The target is MfnL, from Streptomyces.

Target sequence: MGPGTLTPTESTLAAIWEDILNVRPVDRGRNFFEAGGDSLLATKAVLQIRRTWSVDLTVRTIIDQPVLKDLAAHIDRMTRTEPTPPPPAA

Starting nanobody binder, numbered sequentially along the chain: QVKLEESGGGLVQAGGSLRLSCAASGRTSSLLWMGWFRQTPGKERELVAAIFLLDDKTHYADSVKGRFTISRDNAKSTVYLQMNSLKPEDTAVYYCAAGEDITRPPYWGPGTQVTVSS

This is the structural model for those sequences.
Amino acid sequence: MGPGTLTPTESTLAAIWEDILNVRPVDRGRNFFEAGGDSLLATKAVLQIRRTWSVDLTVRTIIDQPVLKDLAAHIDRMTRTEPTPPPPAA
Amino acid sequence: QVKLEESGGGLVQAGGSLRLSCAASGRTSSLLWMGWFRQTPGKERELVAAIFLLDDKTHYADSVKGRFTISRDNAKSTVYLQMNSLKPEDTAVYYCAAGEDITRPPYWGPGTQVTVSS
Repeated sequence: MGPGTLTPTESTLAAIWEDILNVRPVDRGRNFFEAGGDSLLATKAVLQIRRTWSVDLTVRTIIDQPVLKDLAAHIDRMTRTEPTPPPPAA
Repeated sequence: QVKLEESGGGLVQAGGSLRLSCAASGRTSSLLWMGWFRQTPGKERELVAAIFLLDDKTHYADSVKGRFTISRDNAKSTVYLQMNSLKPEDTAVYYCAAGEDITRPPYWGPGTQVTVSS
């Protein structure tokens, strides 16, 4: 992925952050809290992320993954569906 | 688990003051916020005030800004809501709530009635 090229998840997430933080542009290396985010704004971001991707993401997730590219990768992992092997028969 | 217990509600005349307290007990170290919601009959609970425990950021509903103050006791898992200049519109059951994610409060107190008479 070249500089300035956002994945689809990164692009959508950047738009969410730009609206919430009132900063533009948000590149893939931007840290939510360094860009002016706080606990209240992180809560607003979580709400929008859940609506956008239907994932069970939490404020703790943003605290642990505050850089755009890392949070987007986390969202991608949460949206990926993998077949679960059936439990063994007794 | 976390248990929340409110106190300090009651009847007060318009323009008066009340102070609500909420004590949290149990596994409180996982909490990232505590706050107050209120509810009148037939309406959804609305957020009144919240304090975020990692950065002490506070949030208030527009209807209470400048009149209500949320604070906490760092030595105990206790939050307070100082309610000044009370109006009849503030009449409600006030619930303490807490959790990790304020958009999904898992812990609620039983509620305390605040009645503001004109």

All structures and binding outcomes here come from prediction rather than measurement.

## Trial 1

The starting binder has no reliable pose, so its contacts are unknown. Are L54Q and D55M in CDR2, with D101S in CDR3, an improvement?

Prediction: No, a step backward. The variant also lacks a reliable pose, so contacts cannot explain the drop. The starting design remains the current lead.

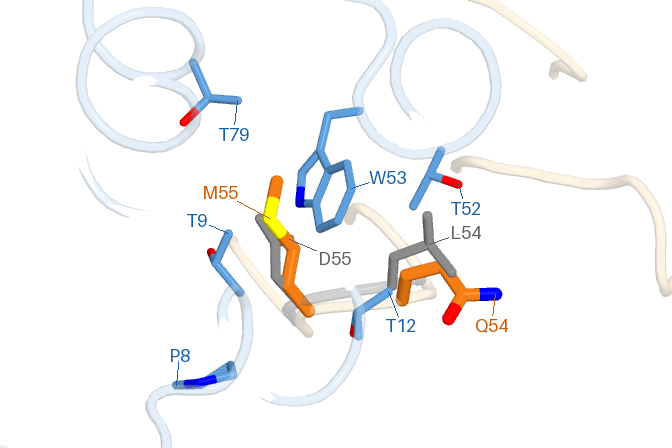
L54Q and D55M near target T52 and W53, with the old binder laid onto the new pose (old side chains gray, new orange, target blue). Throughout, dashed lines are the polar contacts of just the one model drawn; the text follows the consensus of the predictions, so the two can differ.

## Trial 2

Consider L54R and K57V, at CDR2 positions with no established contacts. Do they raise, lower or preserve binding?

Prediction: They raise it greatly, and both are kept. A pose emerges, with R54 against target I63 and V57 against target D38. Arginine's long stem and valine's compact branch may suit these surfaces, but neither change can be credited alone.

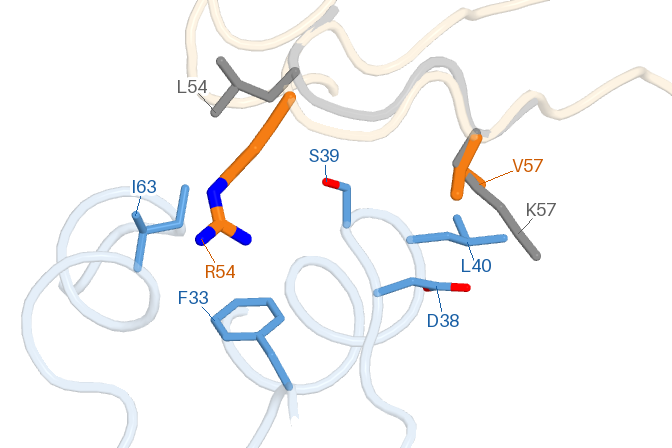
L54R and K57V with target F33, D38, S39, L40 and I63.

## Trial 3

In CDR1, the backbone of S30 hydrogen-bonds to target R60, while W33 has no steady contact. In CDR3, D101 forms a salt bridge with target R50. Would S30D, W33F and D101E strengthen the grip?

Prediction: Yes, binding strengthens, and all three join the current lead. D30 keeps the backbone bond, and binder F33 still has no steady contact. E101 retains the bridge, packs against target V59 and hydrogen-bonds to its backbone. Glutamate's extra carbon plausibly supplies the reach, though the other changes may contribute.

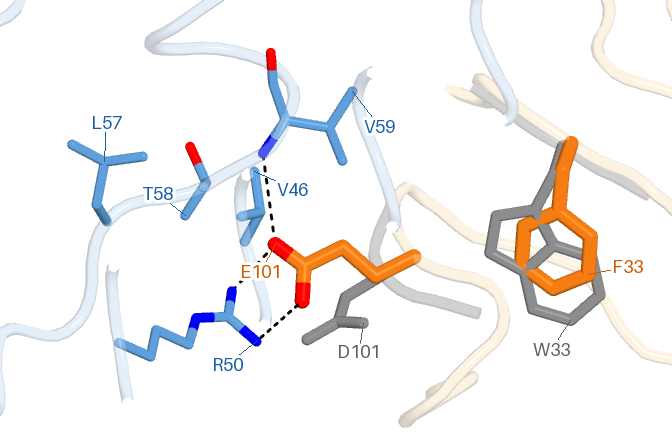
D101E and W33F, with target R50, T58 and V59.

## Trial 4

Binder V57 rests against target D38, and E100 in CDR3 pairs with target R60. If V57N and E100Q were the only differences, would binding remain the same?

Prediction: No, it would fall sharply, leaving no reliable pose. Neutral glutamine cannot form the salt bridge, and asparagine makes a nonpolar contact polar. Either could be responsible, and neither is kept.

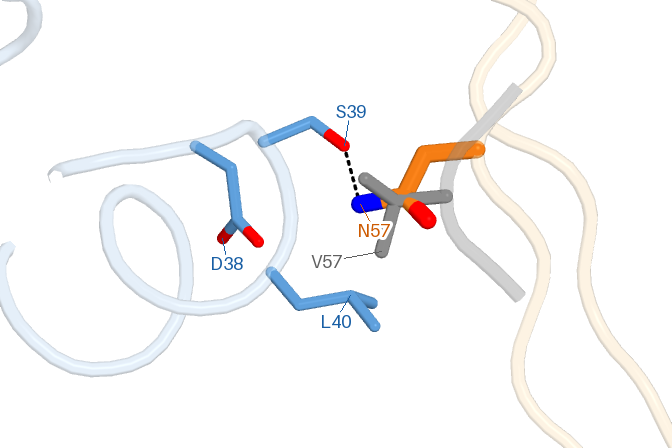
V57N beside target D38, S39 and L40.

## Trial 5

Binder D30 bonds to target R60, V57 touches target D38, and E101 engages target R50 and V59. Should restoring the starting residues through D30S, V57K and E101D make binding worse?

Prediction: Yes, far worse, so the current lead stands. S30 only grazes R60, while K57 still touches D38. D101 keeps the R50 bridge but loses V59, and binder T103 gains a hydrogen bond to R50. That new bond apparently cannot offset the losses.

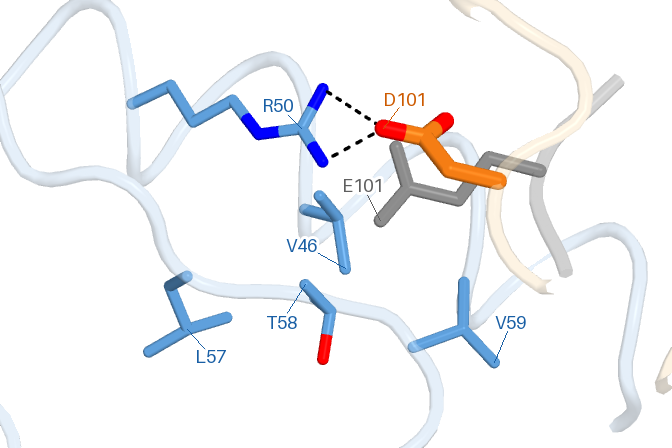
E101D among target V46, R50 and V59.

## Trial 6

Binder D55 hydrogen-bonds to both the side chain and backbone of target S39. R104 in CDR3 bridges to target D56 but lies near the like-charged target R50. Are D55T and R104L together tighter, looser or the same?

Prediction: Much looser, and both are dropped. No dependable pose remains. Losing polar anchors in two loops probably outweighs any relief from repulsion.

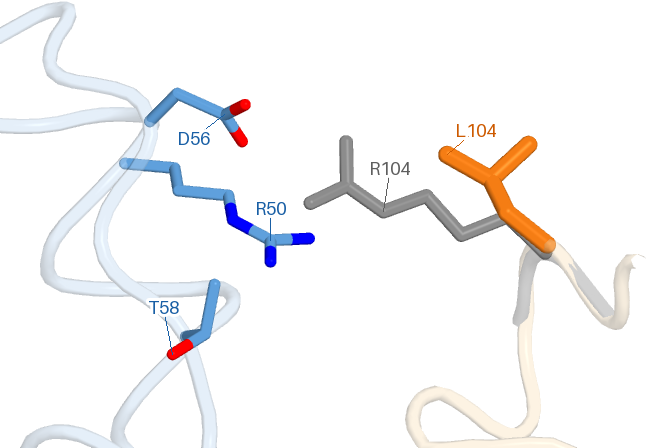
R104L by target R50, D56 and T58, with the variant laid onto the earlier pose.

## Trial 7

Binder V57 touches target D38, E101 holds target R50 and V59, and T103 in CDR3 lies against target L47. Do V57K, E101L and T103L improve on the current lead?

Prediction: No, they are a large step backward and are discarded. The pose becomes uncertain. Leucine can make neither of E101's polar bonds, a likely cost, though the three effects cannot be separated.

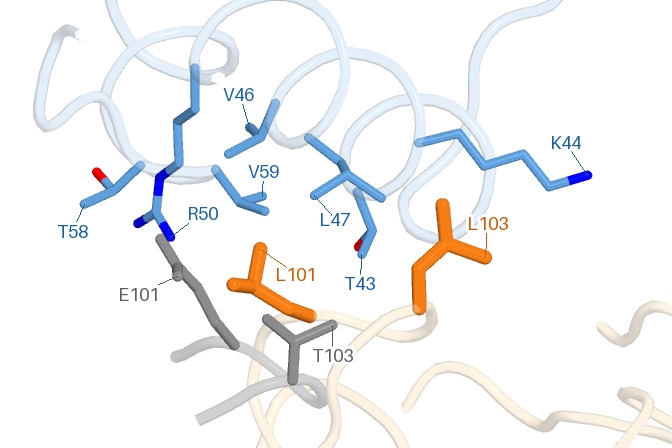
E101L and T103L near target L47, R50 and V59.

## Trial 8

Consider R104L alone, replacing the arginine that pairs with target D56 near target R50. Does it raise, lower or preserve binding?

Prediction: It lowers it, so R104 stays. L104 makes no steady contact. Elsewhere, binder E101 gains packing on target T58, and binder R54 approaches the like-charged target R60. The D56 bridge seems worth more than the repulsion from R50 costs.

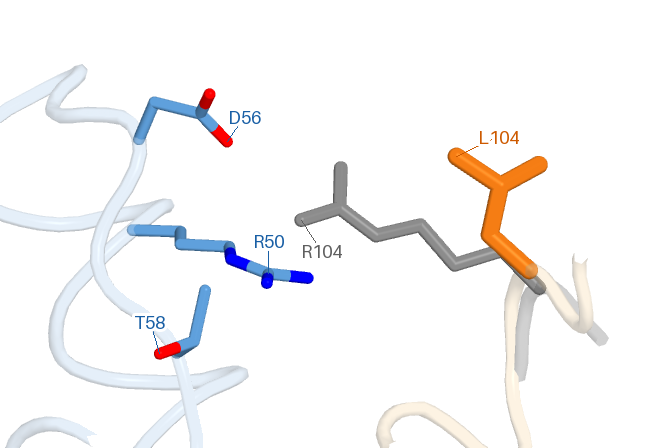
R104L with target R50, D56 and T58.

## Trial 9

Binder D55 bonds to target S39, and E100 bridges to target R60. Would D55G and E100D strengthen the grip?

Prediction: No, they weaken it greatly, and neither is adopted. There is no trustworthy pose. Glycine has no side chain to offer S39, and aspartate keeps the charge but may fall short of R60.

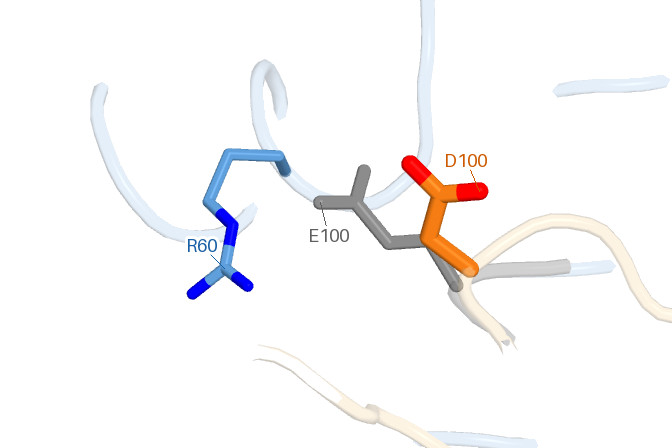
E100D near target R60, with the variant laid onto the earlier pose.

## Trial 10

F52 in CDR2 packs against target S39 and L40, while binder E101 engages target R50 and V59. With F52Y and E101K, would binding remain the same?

Prediction: No, it would drop steeply, so the current lead holds. The binder no longer settles into a clear pose. Lysine would bring a positive charge toward R50, a plausible cause, although tyrosine's added hydroxyl may also fit poorly.

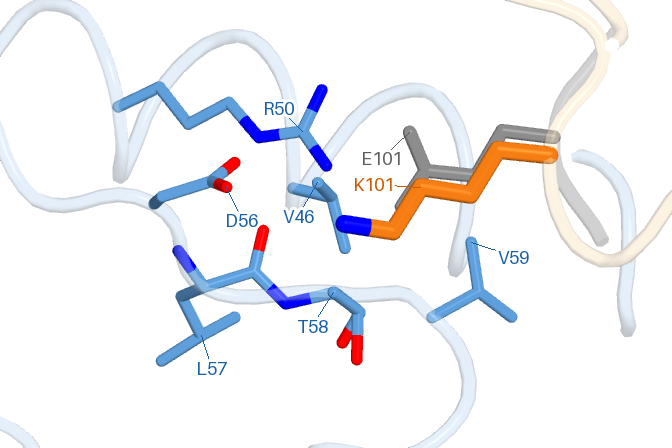
E101K near target R50 and V59, with the variant laid onto the earlier pose.

## Trial 11

Binder R54 lies against target I63, and R104 pairs with target D56. Should the variant with R54M and R104H bind worse than the current lead?

Prediction: Yes, worse, and it is set aside. M54 touches target F33 as well as I63, but H104 has no steady contact, and binder E101 loses its bond to the target V59 backbone. Histidine, shorter and mostly neutral, is probably a poor partner for D56.

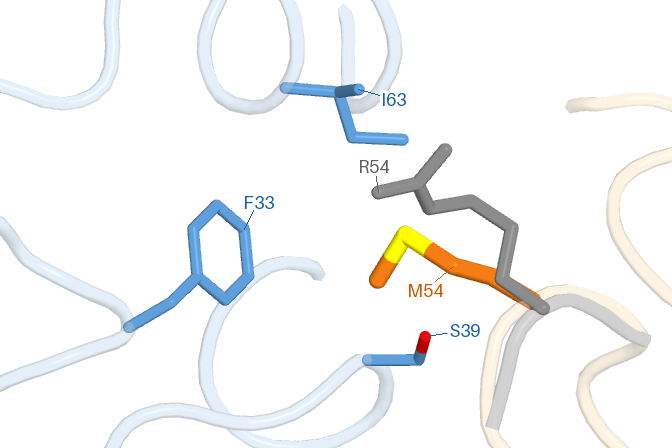
R54M with target F33, S39 and I63.

## Trial 12

Binder R54 contacts target I63, E101 contacts target R50 and V59, and R104 bridges to target D56. What is the verdict on R54F, E101D and R104A: tighter, looser or the same?

Prediction: Looser, so none is kept. F54 packs on target F33 and I63, D101 retains only the R50 bridge, and A104 has no steady partner. The added aromatic packing apparently fails to repay the CDR3 losses.

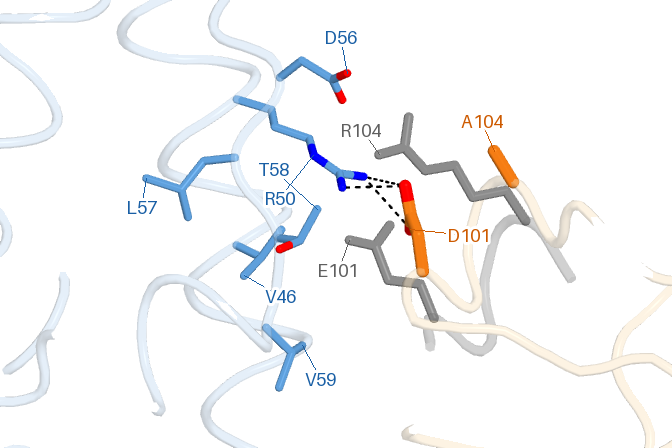
E101D and R104A near target R50, D56 and V59.

## Trial 13

P106 in CDR3 makes no steady contact with the target. Is P106A an improvement on the current lead?

Prediction: Yes, an improvement, and the variant becomes the current lead. A106 has no steady contact either, so contacts do not explain the gain. Removing proline's rigid ring may let the loop settle more favorably.

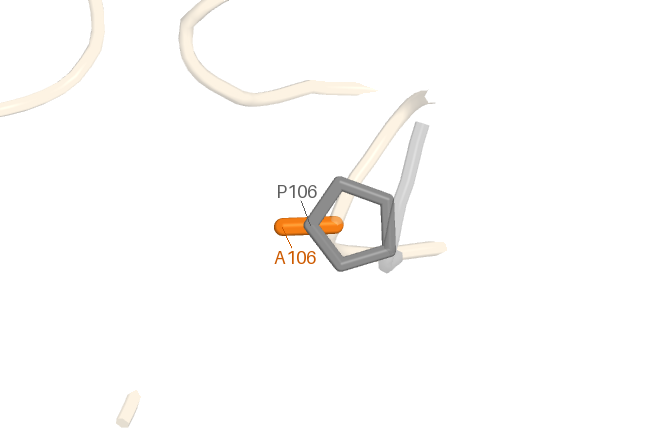
P106A, with no target residue close enough to draw.

## Trial 14

Binder D30 bonds through its backbone to target R60, while D55 packs against target S39 and hydrogen-bonds to it. Do D30G and D55N raise, lower or preserve binding?

Prediction: They lower it greatly and are not carried forward. No reliable pose survives. Asparagine resembles aspartate in shape but is a weaker hydrogen-bond acceptor, which may matter at S39. Glycine could also loosen CDR1.

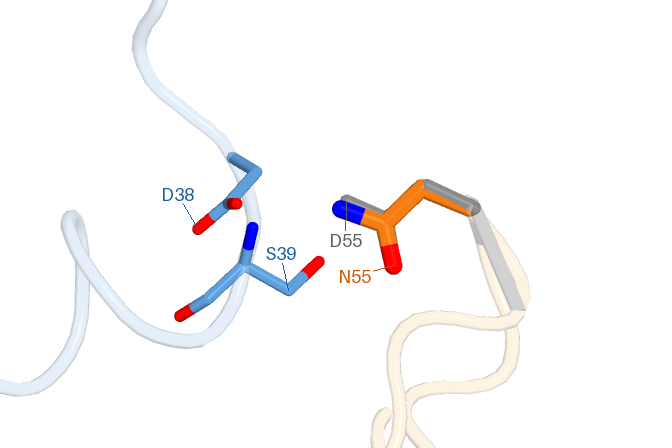
D55N by target D38 and S39, with the variant laid onto the earlier pose.

## Trial 15

Binder R54 touches target I63, and E101 reaches both target R50 and V59. Would R54F and E101D, with R104 left in place, strengthen the grip?

Prediction: No, they weaken it, and the current lead is unchanged. F54 again adds target F33, while D101 keeps R50 but loses V59. Aspartate appears too short to serve both partners, though phenylalanine may carry its own cost.

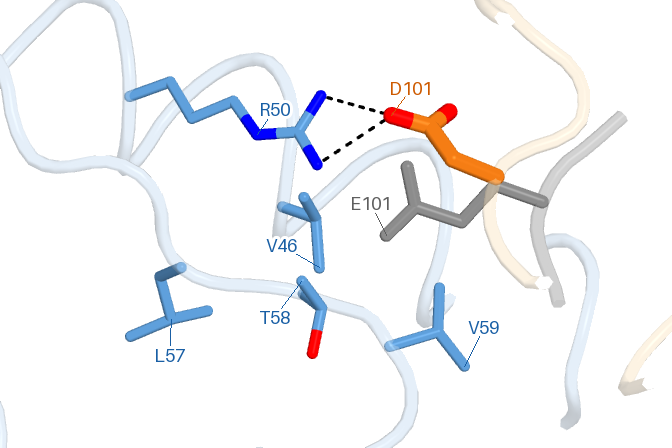
E101D beside target R50, T58 and V59.

## Trial 16

Binder D55 rests on target S39, bonding to its side chain and backbone. If D55T were the only difference, would binding remain the same?

Prediction: No, it would decrease sharply, so D55 stays. This change alone leaves no dependable pose. Threonine's hydroxyl apparently cannot replace the carboxylate, consistent with the decline of every variant that alters this position.

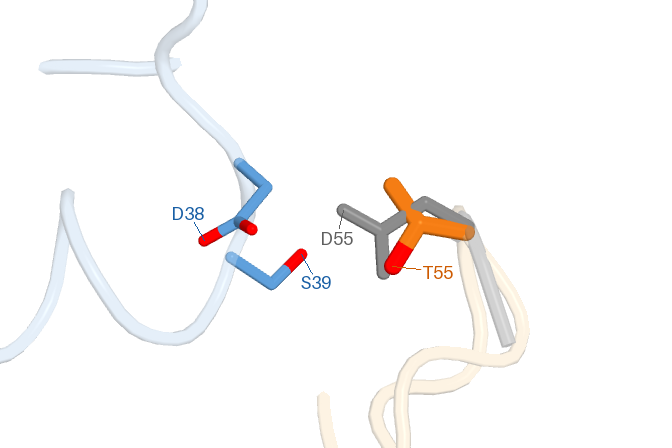
D55T by target D38 and S39, with the variant laid onto the earlier pose.

## What the target wants

The best design comes from trial 13 and carries S30D, W33F, L54R, K57V, D101E and P106A. It has a confidently modelled interface and is predicted to bind far better than the start.

Final sequence: QVKLEESGGGLVQAGGSLRLSCAASGRTSDLLFMGWFRQTPGKERELVAAIFLRDDVTHYADSVKGRFTISRDNAKSTVYLQMNSLKPEDTAVYYCAAGEEITRPAYWGPGTQVTVSS

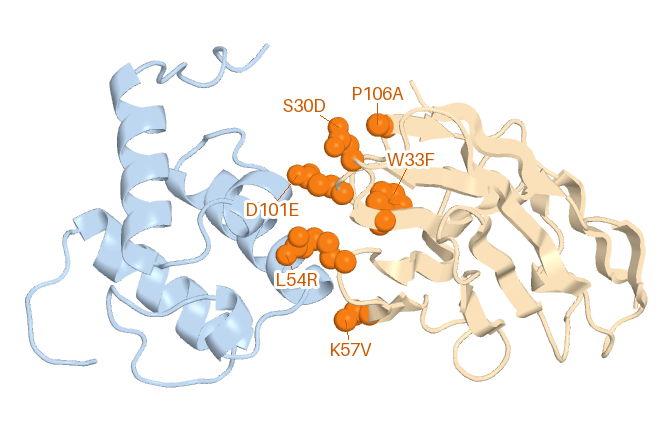
The final complex, with the target pale blue, the binder pale orange and side chains that differ from the start as orange spheres.

The predictions favor a binder with well-placed charged side chains: D55 for hydrogen bonds to target S39, E100 for target R60, E101 to span target R50 and V59, and R104 for target D56. Single changes support D55 and R104, while the case for the glutamates rests on combined changes.

Around these anchors, the modelled interface relies on close packing. Binder L32 covers target V59, R60 and I63, and the backbone of D30 bonds to R60. In CDR2, F52 meets target S39 and L40, H59 meets L40, R54 meets I63, and a compact V57 meets D38. In CDR3, T103 lies against target L47, and alanine is preferred to proline at 106 despite making no steady contact.

The predictions argue against replacing D55, shortening or neutralizing either glutamate, putting a positive charge at 101, or giving up R104. Variants with a polar residue at 57 also fare poorly, and those with extra hydrophobic packing at 54 show no net gain, although neither kind of change is tested alone.